# Mutational analysis of a minibinder against an anti-anti-sigma factor

The target is an anti-anti-sigma factor.

Target sequence: MQPFFEIRIVDAPTRIVITLVGELDFPARVQATPSLALLAIAGRDLTFDMTFVTFMDAAGLRLLQSVRRQVLAGGGTVEARGIQPPVRRVLELTGTDVQFPLRTLHALPGA

Starting binder sequence: NAALARVLNGDPTGPFRFDMGDPDVFVRVRPAPPDSADVDPDEVPVARRIILRYVPPEDADEAFEEFVQ

The predicted pose of the binder on its target:
């Protein structure tokens, strides 16, 4: 019983949410880069949902950075959520945490 | 892959399986859930949820049967 690498996308006119499931490593980068390059993301804001990512290395970071570059080139914004301690550690050690600002949970209106 | 691009950016519902060698790529496209917190309410009718799963060829037949569930 081995989980496969999976990407779950919520695709809406103004926003895209990309949920990554599994390890963000060299195989994930190789597998996902062509698929994500085919996705038309221009003009939208991107959220990476990292809730199900328990490991990331430099290759995984480069996958995230390549998607970020594509969104920024199209005029959109990039944020992340659900960053777990191992992934946060990599972002901090590489100085790239500022590239993936965390969405702060805010009080819902009416809550 | 033009067929994969059409599925990702078009309106086929799937599920689909693309033989990419190692790995195969499974794709399913559904309407986004109507109560999704990730979708502005006025965009719900057109929002989509896409699942991409990357499966080694030796596991692909059995894994695809599970994917279509």
């Amino acid at each position: 019983m081995q989980p496969f690498f999976e990407i779950r996308i919520v695709d809406a006119p103004t926003r895209i949410v990309i949920t990554l499931v599994g390890e963000l490593d060299f195989p994930a980068r190789v597998q996902a880069t062509p698929s994500l390059a085919l996705l038309a993301i221009a003009g939208r804001d991107l959220t990476f949902d990292m809730t199900f990512v328990t490991f990331m290395d430099a290759a995984g970071l480069r996958l995230l950075q390549s998607v970020r570059r594509q969104v920024l080139a199209g005029g959109g914004t990039v944020e992340a959520r659900g960053i777990q301690p191992p992934v946060r550690r990599v972002l901090e050690l590489t100085g790239t945490d500022v590239q993936f600002p965390l969405r702060t949970l805010h009080a819902l209106p009416g809550a | 892959n033009a067929a994969l691009a059409r599925v990702l950016n078009g309106d086929p519902t799937g599920p689909f399986r693309f033989d990419m060698g190692d790995p195969d790529v499974f794709v399913r496209v559904r309407p986004a859930p109507p109560d999704s917190a990730d979708v502005d309410p006025d965009e719900v009718p057109v929002a989509r949820r896409i699942i991409l799963r990357y499966v080694p060829p030796e596991d692909a037949d059995e894994a695809f049967e599970e994917f279509v569930q």

All structures and binding effects described here are a model's predictions, not experimental measurements.

## 1. Positions 30 and 51

The first variant changes binder arginine 30 to glutamate and isoleucine 51 to threonine. Arg30, in strand 2, has no lasting target contact, while Ile51, in strand 3, rests against target Glu6 and Arg8. The predicted effect on binding is favorable, and this variant becomes the parent sequence. Thr51 touches only target Glu6, and binder Arg49 no longer lies near target Arg8. Less charge repulsion may explain the gain, although neither mutation is isolated.

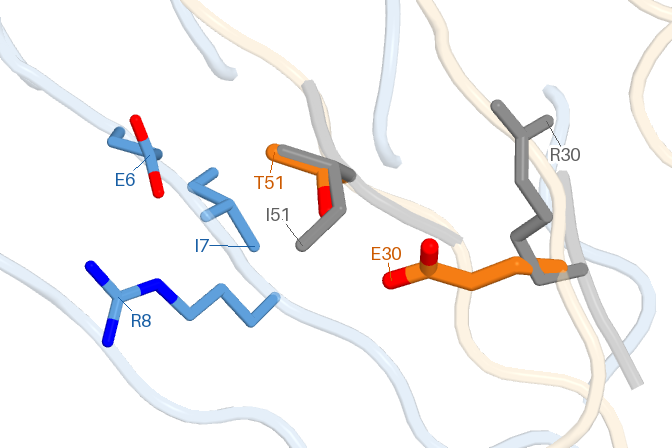
Isoleucine 51 to threonine and arginine 30 to glutamate near target Glu6, Ile7 and Arg8, with old side chains gray, new ones orange and target residues blue. Only one of the repeated predictions is pictured each time, with dashes for its possible hydrogen bonds; the discussion ignores those that don't recur across predictions.

## 2. Position 23

Binder proline 23, a loop residue touching target Gln31, is changed to phenylalanine. The binder plausibly binds better, according to the model, and the mutation is retained. Phe23 reaches both Val30 and Gln31 of the target helix, and binder Leu8 gains contact with target Ser35. A larger nonpolar side chain probably covers this helix more fully.

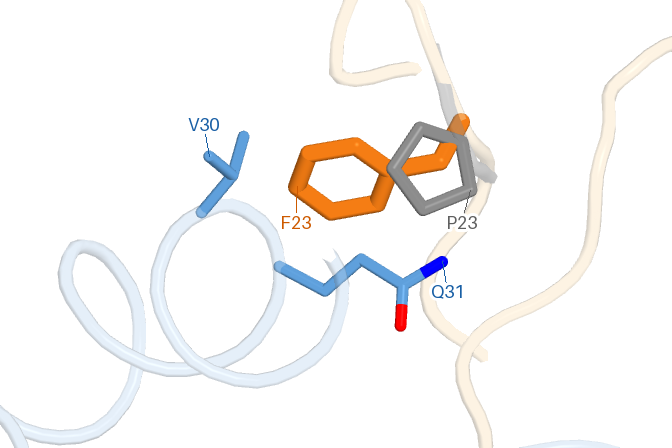
Proline 23 to phenylalanine beside target Val30 and Gln31.

## 3. Positions 15 and 24

This variant changes binder proline 15 to tyrosine and aspartate 24 to isoleucine, in strands 1 and 2. Neither original residue consistently touches the target. The pair seems to enhance predicted affinity and is carried forward. The replacements also lack stable contacts, while binder Leu4 and Asp59 leave target Ser35 and Phe4, respectively. Contacts do not explain the gain, though both new residues generally suit β-strands.

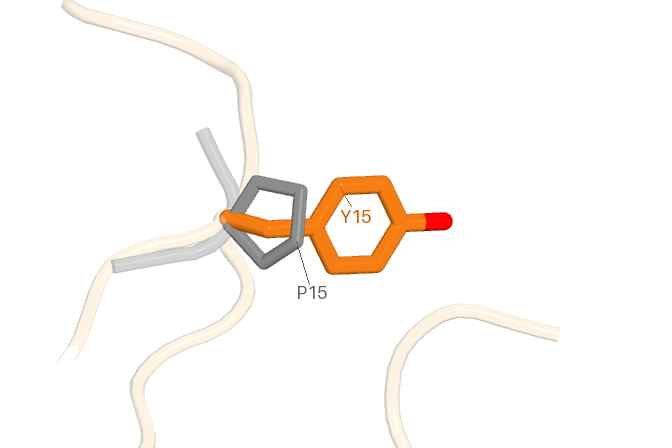
Proline 15 to tyrosine, with no target residue near enough to draw.

## 4. Positions 36, 64 and 68

Binder serine 36 to aspartate, in a loop, accompanies phenylalanine 64 to tryptophan and valine 68 to threonine in helix 2. None starts with a persistent target contact. The modelled grip tightens, and all three join the parent sequence. Asp36 grazes target Val10, and the binder's Leu4 and Asp59 contacts return. Any benefit is probably indirect and cannot be assigned to one mutation.

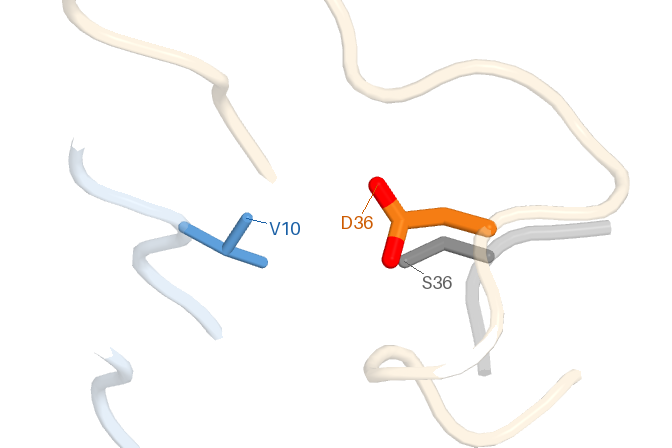
Serine 36 to aspartate near target Val10.

## 5. Position 52

Binder leucine 52, in strand 3, is changed to tryptophan. The leucine lies against target Ile7 and pairs with its backbone. The computed verdict is unfavorable, so the parent sequence stands. Trp52 keeps these interactions and adds target Ile9, Ser35, Leu36 and Leu39. However, binder Leu4 and Met20 lose target Ser35 and Pro34, and binder Arg48 loses its salt bridge to target Asp11. The bulky ring may displace its neighbours.

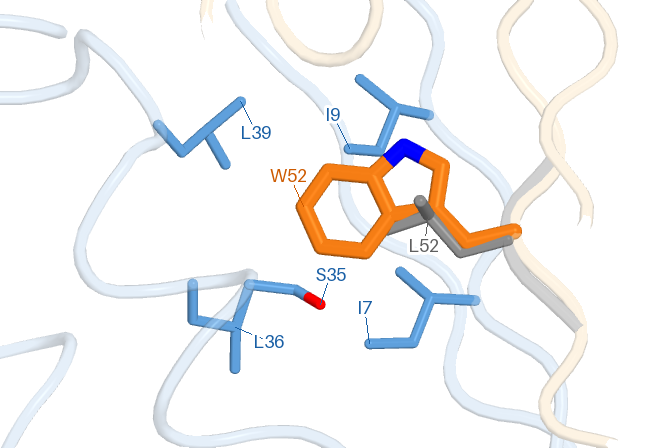
Leucine 52 to tryptophan among target Ile7, Ile9, Ser35, Leu36 and Leu39.

## 6. Positions 8, 38 and 56

The binder mutations are leucine 8 to glutamine, aspartate 38 to glutamate and proline 56 to isoleucine. Leu8, in helix 1, covers target Ser35 and Leu39. Among the loop residues, Asp38 engages target Arg15, Val17 and Arg81, and Pro56 rests on target Phe4. The model suggests much worse binding, and the variant is discarded. Glu38 forms salt bridges with both target arginines, but Gln8 loses target Leu39, and binder Ile56 and Val55 leave target Phe4. Lost nonpolar packing may outweigh the added charge pairing.

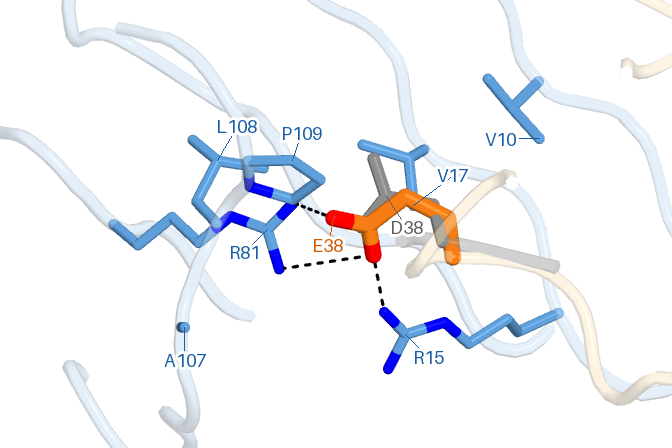
Aspartate 38 to glutamate with target Val10, Arg15, Val17 and Arg81 among the surrounding residues.

## 7. Positions 5 and 47

Binder alanine 5 to glutamate, in helix 1, is combined with alanine 47 to methionine, in a loop. The alanines touch target Leu38 and Ala12, respectively. Predicted affinity diminishes, and neither mutation is kept. Both contacts survive and Met47 adds target Val10, but binder Asp38 detaches from target Arg15, Val17 and Arg81. Methionine may crowd the loop, or glutamate may be poorly suited to a leucine neighbour.

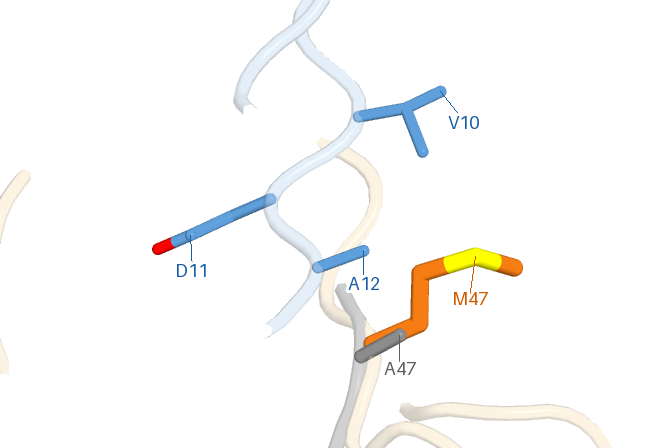
Alanine 47 to methionine beside target Val10, Asp11 and Ala12.

## 8. Positions 8, 39 and 55

This variant changes binder leucine 8 to glutamine, valine 39 to isoleucine and valine 55 to phenylalanine. Leu8 contacts target Ser35 and Leu39, loop residue Val39 brushes target Val10, and Val55, in strand 3, meets target Phe4. The computed grip loosens greatly, leaving the parent sequence in place. Ile39 settles against target Val10, but Phe55 trades target Phe4 for Met1, Gln2 and Pro3. Gln8 loses target Ser35, and binder Ala5 and Asn9 lose target Leu38. Both Gln8 variants fare poorly, suggesting, without isolating the cause, that helix 1 needs a nonpolar face.

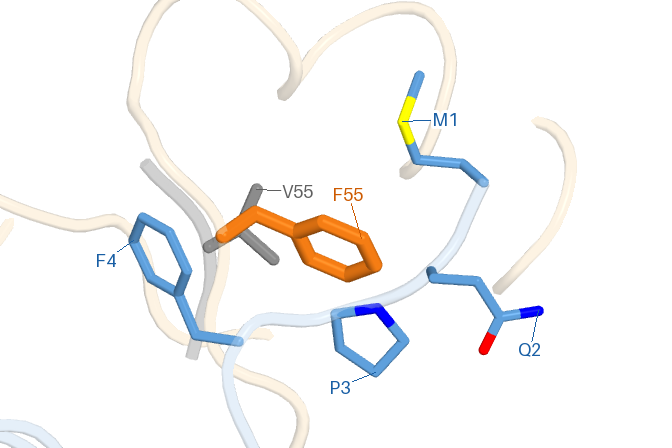
Valine 55 to phenylalanine beside target Met1, Gln2, Pro3 and Phe4.

## 9. Position 4

Binder leucine 4, which lies in helix 1 against target Ser35 and Leu38, is changed to phenylalanine. The predicted effect is neutral, and leucine is retained. Phe4 touches the same residues, so its extra bulk apparently adds little.

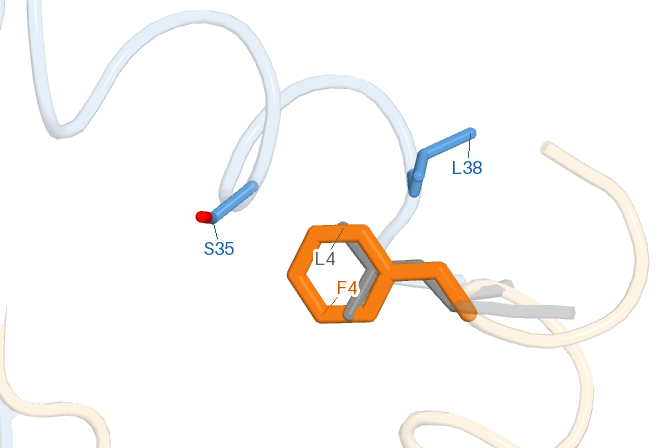
Leucine 4 to phenylalanine against target Ser35 and Leu38.

## 10. Positions 23 and 56

Binder phenylalanine 23 to leucine is paired with proline 56 to valine. In the parent sequence these loop residues touch target Gln31 and Phe4, respectively. The binder is expected to bind worse, and the pair is dropped. Leu23 keeps its contact, whereas Val56, like Ile56 earlier, loses target Phe4. Binder Leu8 and Met20 also lose their contacts with target Ser35 and Pro34. Proline's rigid ring may hold the loop against the target.

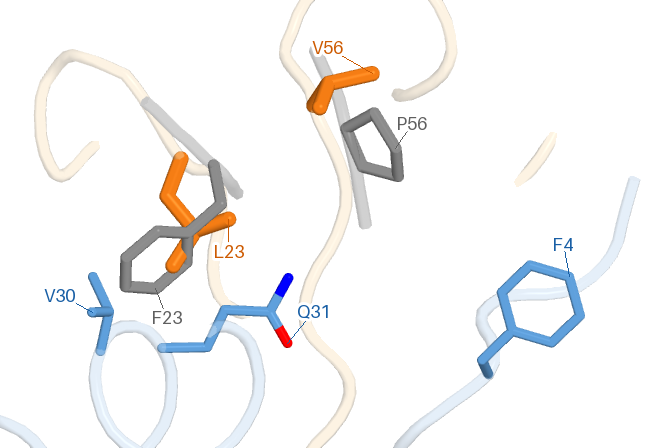
Phenylalanine 23 to leucine and proline 56 to valine, with target Phe4, Val30 and Gln31.

## 11. Position 54

Binder tyrosine 54, in strand 3, is changed to phenylalanine. The tyrosine pairs with the backbone of target Phe5, contacts Phe5, Ile7, Gln31 and Ala32, and hydrogen-bonds to target Ser35. Predicted affinity stays essentially intact, and the parent sequence is unchanged. Phe54 preserves all but the Ser35 bond, so the ring probably matters more than the hydroxyl. Binder Asp38 and Asp40 also lose bonds to target Arg15, without evident cost.

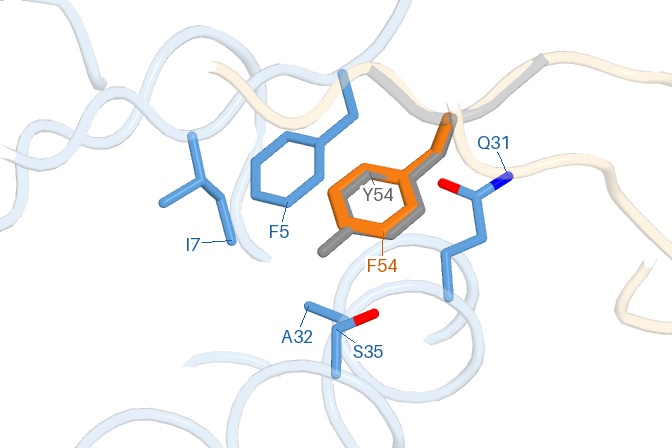
Tyrosine 54 to phenylalanine among target Phe5, Ile7, Gln31, Ala32 and Ser35.

## 12. Positions 59 and 62

Binder aspartate 59 to threonine and glutamate 62 to leucine both fall in helix 2. Asp59 touches target Phe4, while Glu62 has no stable partner. The modelled grip neither tightens nor loosens, and neither is adopted. Thr59 only skims target Phe4 and Leu62 remains unengaged, suggesting that both positions are peripheral.

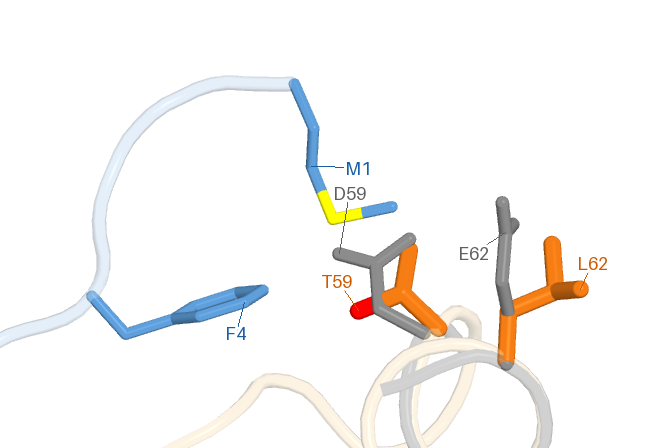
Aspartate 59 to threonine and glutamate 62 to leucine, with target Met1 and Phe4.

## 13. Positions 9 and 52

This variant changes binder asparagine 9 to threonine and leucine 52 to proline. Asn9, in helix 1, hydrogen-bonds to the backbone of target Leu38 and Ala40, and Leu52 pairs with target Ile7. The computed verdict is strongly unfavorable, and the variant is rejected. The binder shifts, Thr9 has no lasting contact, and binder Leu4 and Ala5 leave target Leu38. Pro52 still touches target Ile7 but loses the backbone pairing, consistent with proline's lack of an amide hydrogen. Either mutation could remove an anchor.

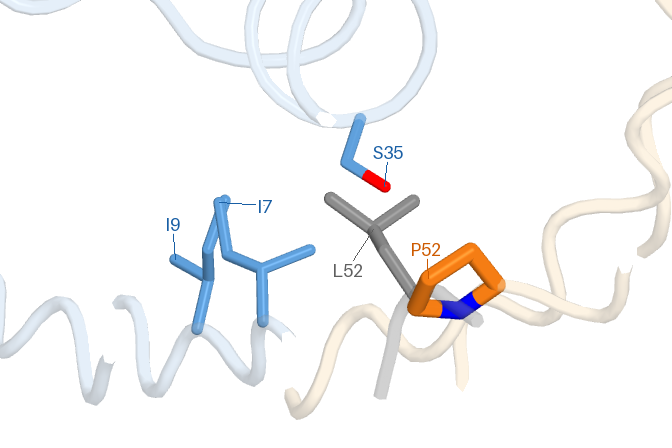
Leucine 52 to proline near target Ile7, Ile9 and Ser35.

## 14. Positions 23, 62 and 66

The binder mutations are phenylalanine 23 to leucine, glutamate 62 to leucine and glutamate 66 to phenylalanine. Phe23 touches target Gln31; in helix 2, Glu62 is unengaged and Glu66 grazes target Met1. The model suggests about equal binding, so the parent sequence remains. Leu23 holds target Gln31, while Leu62 and Phe66 make no persistent contact. Leucine thus seems adequate at position 23, pointing to Val56 as the likelier liability in variant 10.

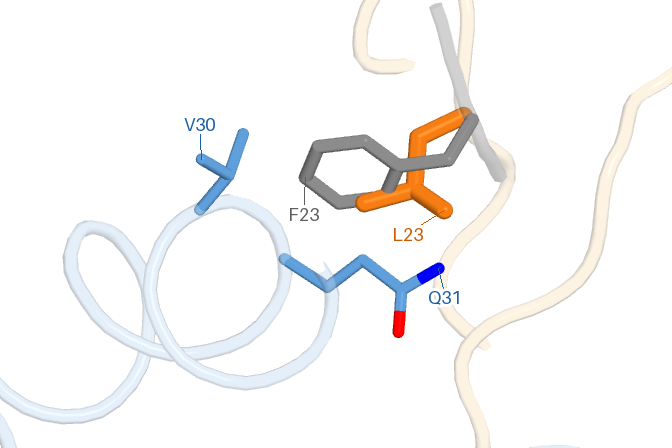
Phenylalanine 23 to leucine beside target Val30 and Gln31.

## 15. Positions 48 and 54

Binder arginine 48 to leucine accompanies tyrosine 54 to phenylalanine, both in strand 3. Arg48 forms backbone bonding and a salt bridge with target Asp11, and Tyr54 sits between the target's strand and helix. Predicted affinity falls, and the pair is set aside. Backbone pairing persists, but the salt bridge and the bond to target Ser35 disappear, and binder Asp38 loses target Arg15 and Val17. Since binder Phe54 alone is neutral, losing the arginine is the probable cause.

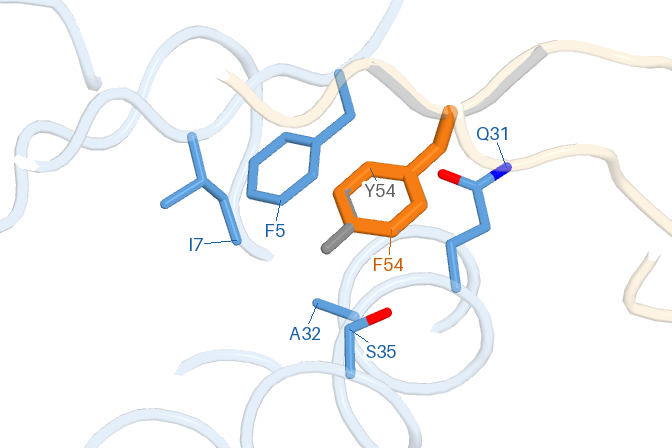
Tyrosine 54 to phenylalanine with target Phe5, Ile7, Gln31, Ala32 and Ser35.

## 16. Positions 9 and 43

Binder asparagine 9 to tyrosine is combined with glutamate 43 to methionine. Asn9 bonds to the backbone of target Leu38 and Ala40, while Glu43, in a loop, touches target Pro13 and hydrogen-bonds to Thr14. The computed grip loosens sharply, and neither mutation is kept. Tyr9 loses the bond to target Ala40, and Met43 abandons target Pro13 and Thr14 for Val10, Ala12, Arg15 and Val17. The new packing apparently cannot replace the lost hydrogen bonds, though the two effects are not separable.

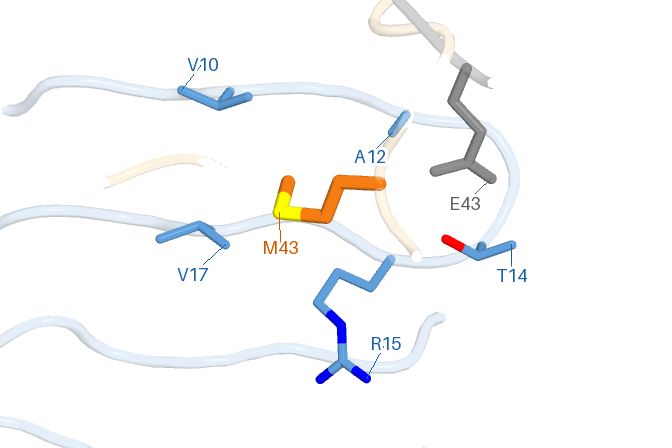
Glutamate 43 to methionine, with the old binder overlaid on the new pose, near target Val10, Ala12, Thr14, Arg15 and Val17.

## What the predictions favor

The best design is variant 4, which accumulates the mutations of variants 1 to 4. It is predicted to bind far better than the starting sequence, with a confidently modelled interface.

Final binder sequence: NAALARVLNGDPTGYFRFDMGDFIVFVRVEPAPPDDADVDPDEVPVARRITLRYVPPEDADEAWEEFTQ

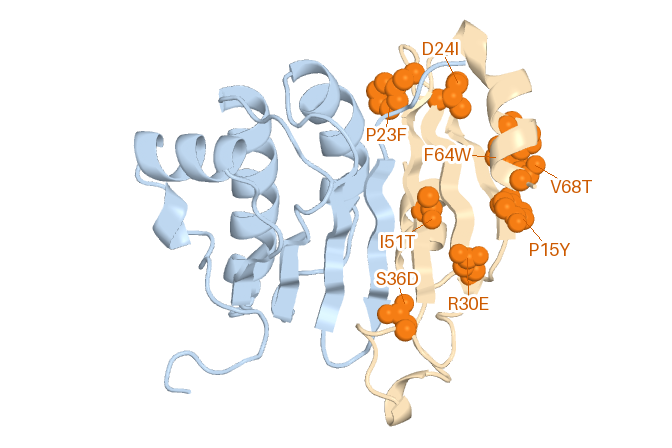
The final complex, with the target pale blue, the binder pale orange and mutated side chains as orange spheres.

The predictions favor a binder strand whose positions 48, 50, 52 and 54 pair with the backbone of target Asp11, Ile9, Ile7 and Phe5. This strand appears to need arginine at 48, a medium-sized nonpolar residue at 52 and an aromatic ring at 54. Binder Val55 and Pro56 cover target Phe4.

Against the target helix, the model favors nonpolar binder residues at 4, 5 and 8, leucine or phenylalanine at 23, and Asn9 to bond with the backbone at the helix end. In the binder's long loop, acidic Asp38 and Glu43 complement target Arg81 and Thr14.

Tryptophan at binder position 52 is predicted to weaken binding on its own. Combined mutations also argue, less directly, against proline at 52, glutamine at 8 and replacing Asn9, Glu43, Arg48 or Pro56. Additional contacts are not expected to help when they displace these anchors.